# Mutations at the interface of a minibinder and RimP

A phenylalanine projects from a helix of the ribosome maturation factor RimP from Vulcanisaeta, beside a strand whose backbone is available for pairing. This surface was the target for a series of variants of a 92-residue minibinder.

Target sequence: MKSSLIQRELKALVDGVLKSLEVKSLRYTRVSVRDSKQGLEVSIKIYLESPIRFNSISEVIKVLTSKYGIAPSDIMIYAPHTRAIKLLFTLKR

Starting binder: MAEFALKVGGYSARAEFPTDEEAIAASMAMFDENADEPFVADILIAAFRRVARQFSRKLGRKVKATIEPEPAEEYERELEEFREYRRRGRGQ

Computed backbone of the complex, before any changes:
């Protein structure tokens, strides 16, 4: 599966979940996908105007785990500051 | 052993559980118990510690929860990526 297709798919998925939850603080999502020996390394960065709720993040995680067959514990969650969330995981080939 | 981990506000938090099922259950419990709270560092750390204690009692064995300072270079790199986004990204 091409990384650019997965990148667009992931961006649409995350944006869709956050819009359906009416997260008005969402500014922009950025998805980066890199091919490695372990598989496709995915980085999803969610930029915000203000903090979102735990529920919003859990809904994103649910959709990602369901779509790609990964466990929630496989997703590393970064919250480096109040205006950004970063999700990291690897998809097997 | 299975790990539940997150990074927040210059800290790395992780806990190891006997099985994947228990790590998943702990992560879900943390998010469910704090569903309406803002997703910010101090609340995350408190929630993480609380769920590790809860599962230690539930499992009858110590769930090793570790919270360590993140290496400064990793934290600074994340901040620089955010600043770069603001300089070049949407909203110009």
């Amino acid at each position: 599966m091409k990384s650019s297709l997965i990148q667009r798919e992931l961006k649409a998925l995350v944006d869709g979940v956050l819009k359906s939850l009416e997260v008005k603080s969402l500014r922009y999502t950025r998805v980066s996908v890199r091919d490695s020996k372990q598989g496709l390394e995915v980085s999803i960065k969610i930029y915000l105007e203000s903090p979102i709720r735990f529920n919003s993040i859990s809904e994103v995680i649910k959709v990602l785990t369901s779509k790609y067959g990964i466990a929630p514990s496989d997703i590393m969650i970064y919250a480096p500051h109040t205006r950004a969330i970063k999700l990291l995981f690897t998809l097997k080939r | 052993m299975a790990e539940f981990a997150l990074k927040v506000g210059g800290y790395s938090a992780r806990a190891e559980f006997p099985t994947d099922e228990e790590a998943i259950a702990a992560s879900m419990a943390m998010f469910d118990e704090n569903a309406d709270e803002p997703f910010v560092a101090d609340i995350l750390i408190a929630a993480f510690r609380r769920v590790a204690r809860q599962f230690s009692r539930k499992l009858g064995r110590k769930v090793k929860a570790t919270i360590e300072p993140e290496p400064a270079e990793e934290y600074e790199r994340e901040l620089e990526e955010f600043r770069e986004y603001r300089r070049r990204g949407r909203g110009q």

All structures and binding changes described here were predicted by computation, and none was measured in a laboratory.

In the starting model, the binder's first strand paired with target Ile77 and Ala79. Its first two helices and the intervening loop surrounded target Phe54, while its third helix lay across the target's sheet. Each step was compared with the parent, the best design up to that point.

## 1. Tyr85→Trp

Binder Tyr85, in the third helix, rested against target Tyr28 and Tyr47. The tryptophan variant was predicted to be about as able to bind as the parent, which was kept. The larger ring touched only Tyr28, a loss perhaps offset by a new salt bridge from binder Glu81 to target Arg30.

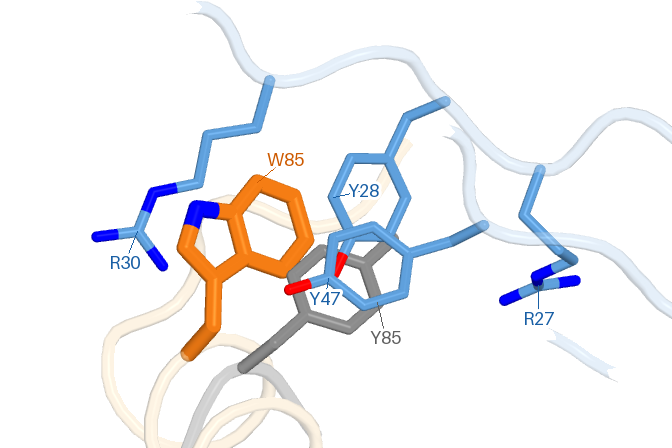
Tyr85→Trp, with the old side chain gray, the new one orange, and target Arg27, Tyr28, Arg30 and Tyr47 blue. Here and below, any dashes link polar atoms that lie close in one sampled model; a bond that most other predictions lack is treated as absent in the text.

## 2. Phe39→Tyr and Val40→Leu

In the binder's loop, Phe39 lay among target Phe54, Ile57, Ile77, Ala79 and Ile85, while Val40 met target Pro51 and Thr82. With both mutations present, predicted binding appeared diminished, and they were dropped. The contacts persisted, and Tyr39 added packing against target Ile52. Burying a hydroxyl in this nonpolar pocket may have been costly, although the leucine could also have been responsible.

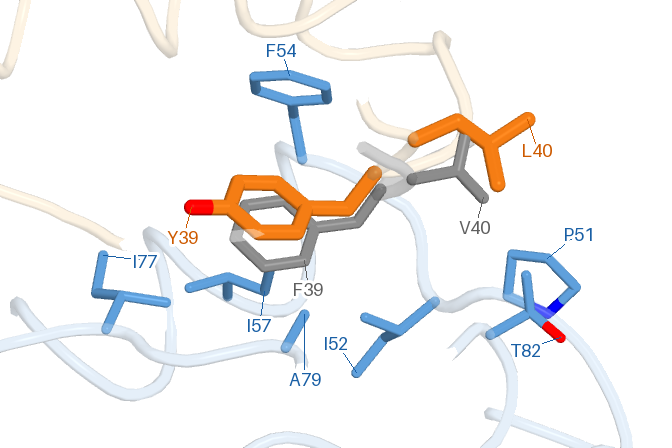
Phe39→Tyr and Val40→Leu among target Pro51, Ile52, Phe54, Ile57 and Ile77.

## 3. Glu78→Lys and Tyr85→Phe

On the binder's third helix, Glu78 formed a salt bridge with target Lys86, and Tyr85 touched target Tyr28 and Tyr47. The pair was classed as neutral for computed affinity and was not retained. The pose shifted, both positions lost steady contact, and neighboring contacts loosened, suggesting that this helix's exact seating mattered little.

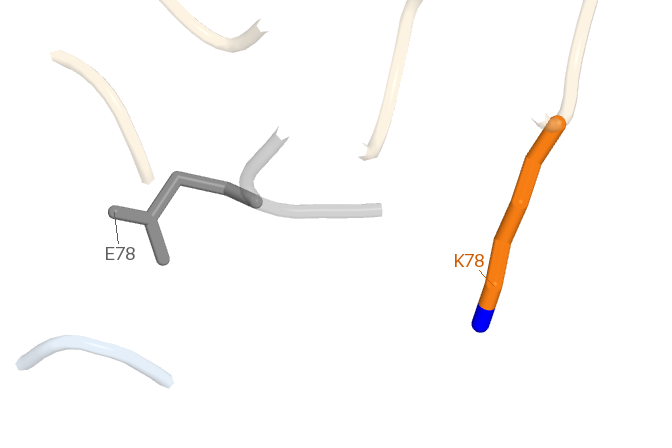
Glu78→Lys, with the old binder laid onto the new pose and no target residue near enough to draw.

## 4. Leu44→Ile

Binder Leu44, in the second helix, leaned on target Phe54. Modelling the isoleucine suggested far better binding, and this variant became the parent. Ile44 still touched Phe54, and binder Ala47 now reached the ring too. Elsewhere, binder Phe82 gained target Arg83, while binder Phe39 lost target Ala79. Moving the side-chain branch nearer the backbone may have let the helix settle around Phe54.

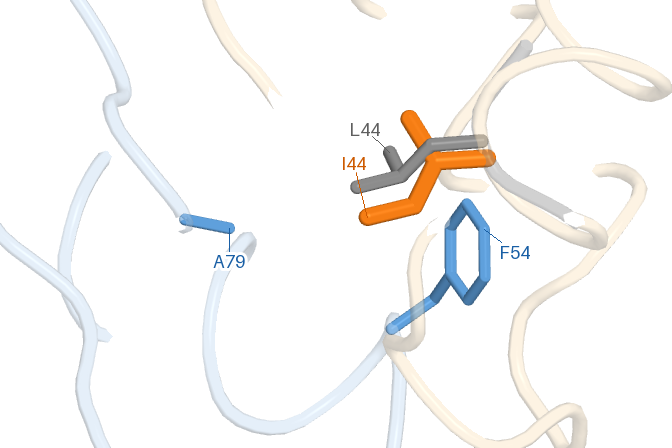
Leu44→Ile with target Phe54 and Ala79.

## 5. Glu37→Trp and Gln92→Leu

Binder Glu37, in the loop, held target Phe54 through packing and a backbone hydrogen bond, whereas the terminal Gln92 had no stable partner. The variant was expected to bind about equally well, so the parent stood. Trp37 made the same contacts and Leu92 remained free, consistent with position 37 contributing mainly its backbone.

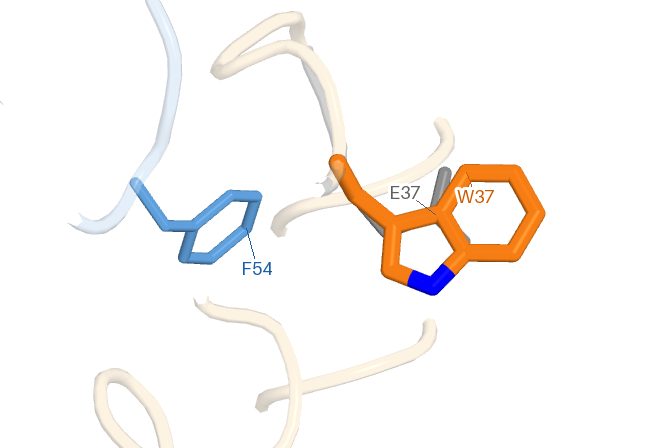
Glu37→Trp beside target Phe54.

## 6. Gln92→Ala

The binder's unengaged Gln92 was next shortened on its own. With alanine present, modelled binding appeared unaffected, and the parent remained. Ala92 also made no lasting contact, so there was probably little to gain or lose.

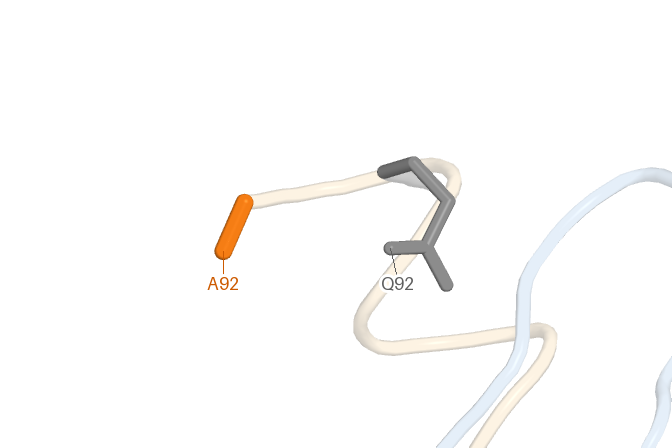
Gln92→Ala, with the old binder overlaid on the new pose and no target residue in drawing range.

## 7. Lys7→Val and Leu79→His

Binder Lys7 made backbone hydrogen bonds with target Ile77 and Ala79 and lay against Tyr78. Binder Leu79, in the third helix, touched target His81. The prediction classed the pair as affinity-neutral, and neither was kept. Val7 preserved the pairing and packing, as suits a strand-favoring residue. His79 only grazed His81, and binder Glu78 left target Tyr78, apparently at little cost.

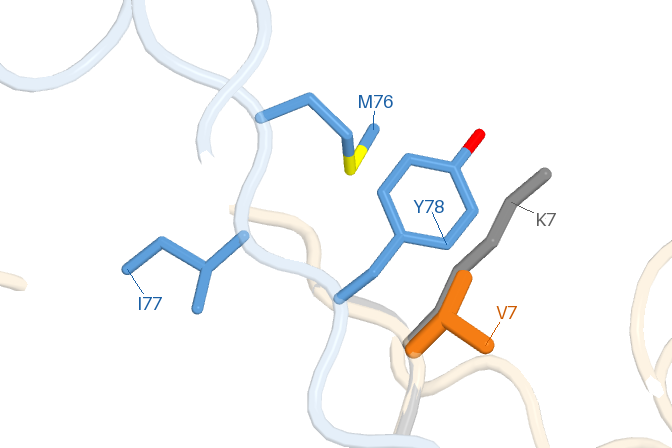
Lys7→Val alongside target Met76, Ile77 and Tyr78.

## 8. Val8→Ile and Ile44→Leu

Val8, on the binder's first strand, brushed target Ala79, and binder Ile44 contacted target Phe54. The calculation pointed to far poorer binding, and the pair was discarded. Ile8 met Ala79 more fully and Leu44 still touched Phe54, but binder Ala47 lost the ring. Because this reversed the single mutation of step 4, leucine was the likelier cause.

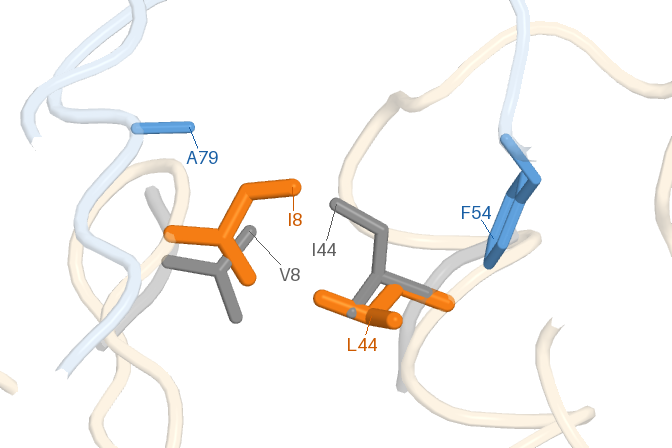
Ile44→Leu and Val8→Ile with target Phe54 and Ala79.

## 9. Val8→Ile and Gln92→Tyr

Binder Val8, at the fringe of target Ala79, now changed together with the free Gln92. This variant was predicted to bind much like the parent and did not replace it. Ile8 scarcely reached Ala79, while Tyr92 found target Arg27 without evident benefit. The tolerance of Ile8 here further implicated Leu44 in step 8.

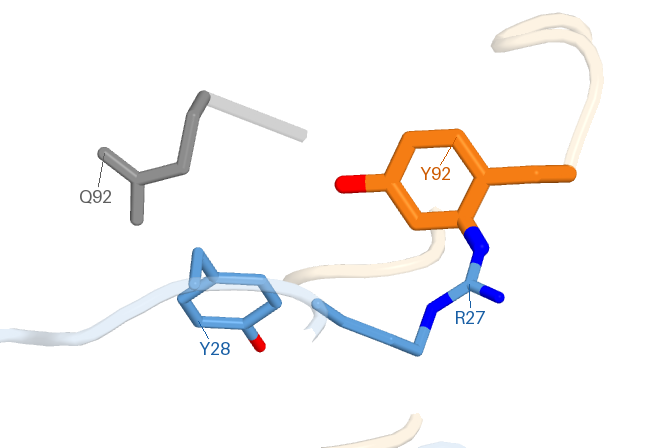
Gln92→Tyr near target Arg27 and Tyr28, with the old binder laid onto the new pose.

## 10. Phe31→Gln and Phe39→Gln

Binder Phe31, in the first helix, and Phe39, in the loop, both covered target Phe54, Ile57 and Ile77. With two glutamines in their place, predicted binding appeared greatly diminished, and the parent was retained. No reliable pose emerged, so new contacts could not be assigned. Polar amides were presumably poor cover for this hydrophobic patch, though the two mutations' effects were not separated.

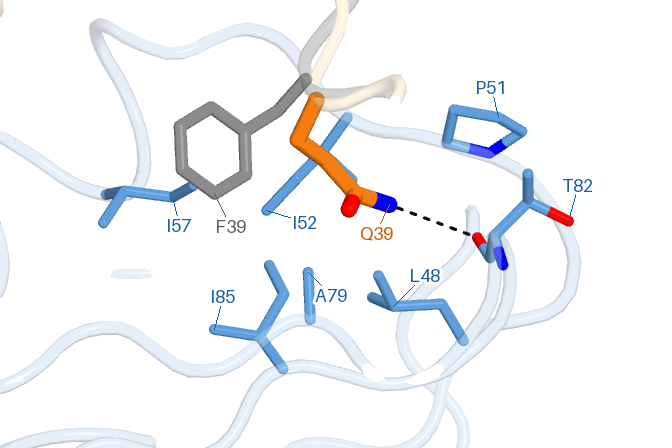
Phe39→Gln with target residues including Ile52, Ile57, Ala79 and Ile85.

## 11. Lys7→Glu

Binder Lys7 paired with the target strand and lay against its Tyr78. Glutamate was classed as reducing predicted affinity and was not adopted. The backbone bonds and Tyr78 contact survived, and target Met76 was added, so the contacts did not explain the decline. Since valine had been tolerated in step 7, gaining a negative charge was a likelier cause than losing a positive one.

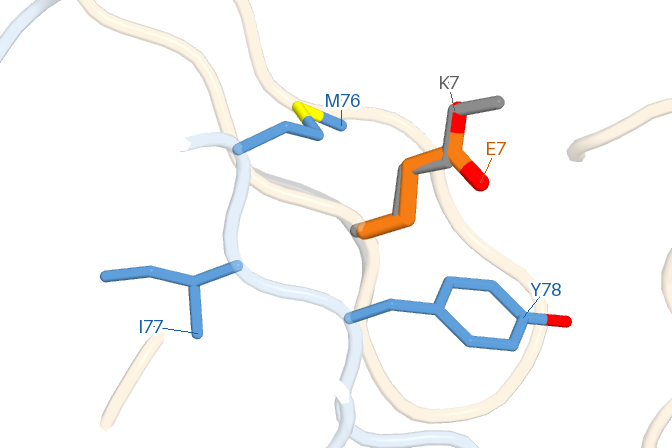
Lys7→Glu alongside target Met76, Ile77 and Tyr78.

## 12. Asp20→Lys and Ile44→Ala

Asp20, in the binder's first helix, had no steady partner, while binder Ile44 touched target Phe54. Modelling suggested better binding, and both mutations entered the parent. Lys20 formed a salt bridge with target Asp74, and Ala44 only skimmed Phe54. Binder Phe39 regained target Ala79, while binder Leu6 lost target Ile77. The complementary charge, extra room around Phe54, or both may have helped.

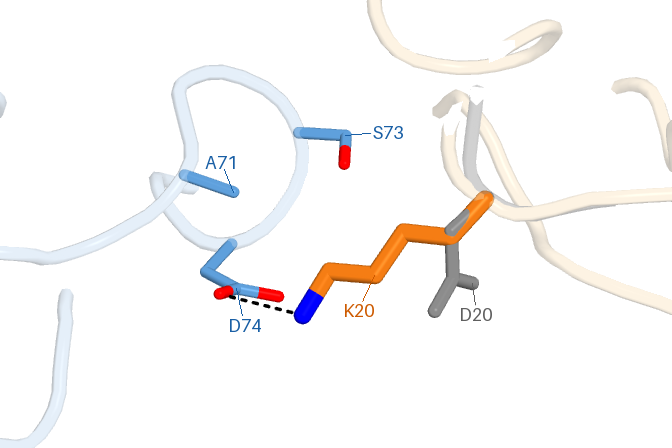
Asp20→Lys near target Ala71, Ser73 and Asp74.

## 13. Glu73→Trp

Glu73, in the binder's third helix, made no persistent target contact. Tryptophan was expected to leave the binder about as able to bind, and it was not carried forward. The new ring also stayed off the interface, and a salt bridge gained between binder Glu81 and target Lys86 brought no evident advantage.

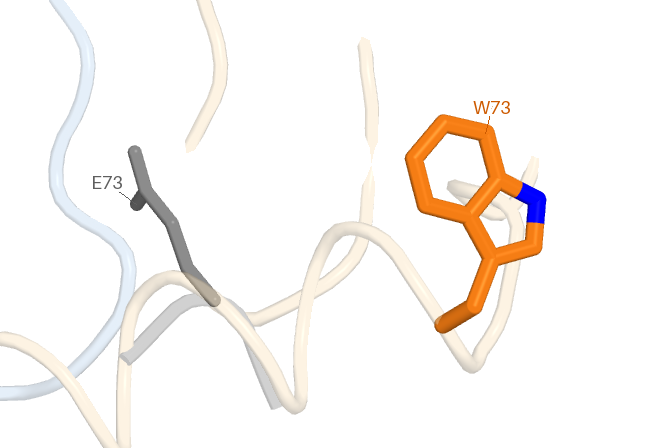
Glu73→Trp, with the old binder overlaid on the new pose and no target residue close enough to show.

## 14. Phe31→Leu and Glu70→Val

Binder Phe31 sat against target Phe54, Ile57, Ser58 and Ile77, while Glu70 lay unengaged in a binder loop. In the presence of both mutations, computed binding appeared enhanced, giving a new parent. Leu31 kept the same partners, and Val70 lightly touched target Tyr78. Binder Leu6, Ser27 and Met28 gained contacts with target Ile77, Ser73 and Lys62, respectively. A smaller hydrophobe may have let the first helix sit closer, although its effect was not isolated.

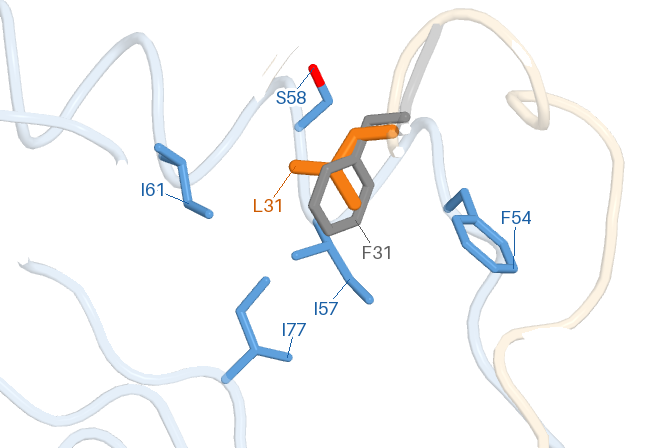
Phe31→Leu among target Phe54, Ile57, Ser58, Ile61 and Ile77.

## 15. Ala23→Tyr and Glu74→Ile

Ala23, in the binder's first helix, just reached target Ser73. Glu74, in its third, packed against and hydrogen-bonded to target Tyr78. The pair was predicted to be strongly affinity-reducing and was set aside. Tyr23 pressed on Ser73, while binder Ile24 lost target Ala71 and Pro72, and binder Ser27 lost Ser73. Ile74 gave up the hydrogen bond and hardly met Tyr78. Either wedging by the tyrosine or the missing polar bond could have contributed.

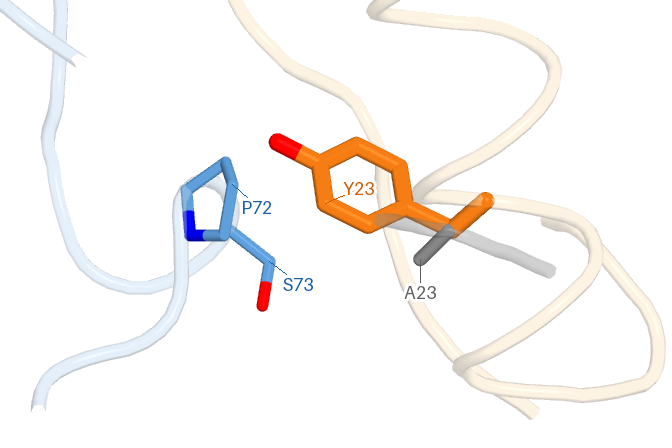
Ala23→Tyr beside target Pro72 and Ser73.

## 16. Ala23→Asn

Binder Ala23, in glancing contact with target Ser73, was then changed alone. The calculation suggested poorer binding, and the parent stayed. Asn23 packed against Ser73, but binder Ser27 lost that residue, and binder Met30 and Leu31 lost target Phe54. As with tyrosine, added bulk here seemed to unseat the first helix.

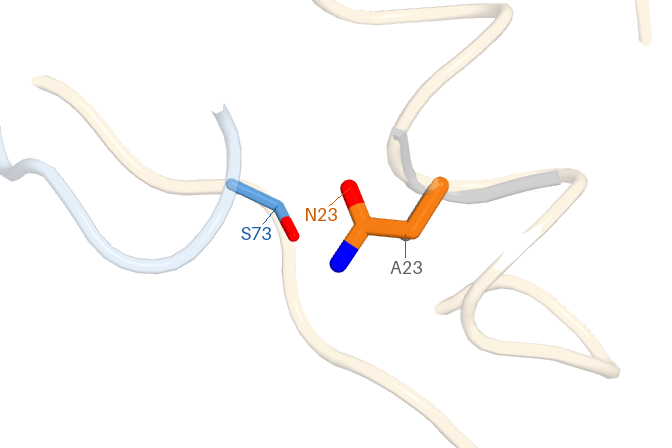
Ala23→Asn beside target Ser73.

## What the target favors

The best design came from step 14 and was predicted to bind far better than the start, with a confidently modelled interface. It carried Asp20→Lys, Phe31→Leu, Leu44→Ala (by way of isoleucine) and Glu70→Val.

Final binder: MAEFALKVGGYSARAEFPTKEEAIAASMAMLDENADEPFVADIAIAAFRRVARQFSRKLGRKVKATIEPVPAEEYERELEEFREYRRRGRGQ

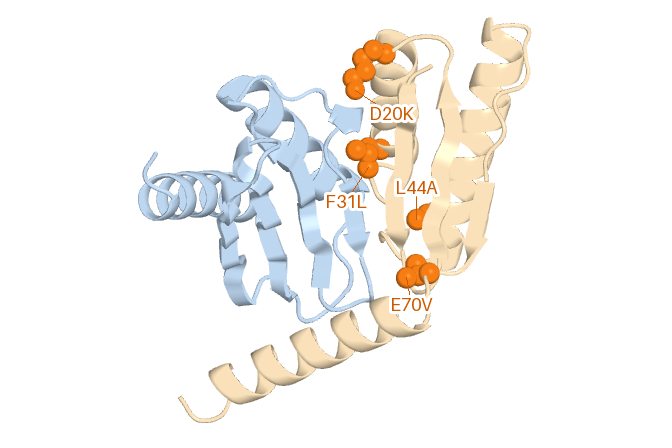
The final complex, with the target pale blue, the binder pale orange, and side chains that differ from the start as orange spheres.

The predictions favor hydrophobic cover for target Phe54, Ile57 and Ile77, supplied here by binder Leu31 and Phe39. Backbone hydrogen bonds frame this patch, joining binder positions 7 and 9 to the target strand, and positions 35, 37 and 39 to target Asn55, Phe54 and Ile52. Fit appears to matter more than bulk, with isoleucine or alanine favored at binder position 44 and alanine at 23. The best model also sets binder Lys20 against target Asp74 and binder Glu74 against target Tyr78, though neither position was varied alone.

On the binder, the predictions disfavor leucine at 44, glutamate at 7, larger residues at 23 and, on the evidence of paired mutations, polar groups at 31 and 39. The substitutions tried at 37, 73, 78, 79, 85 and 92 made little difference to predicted binding.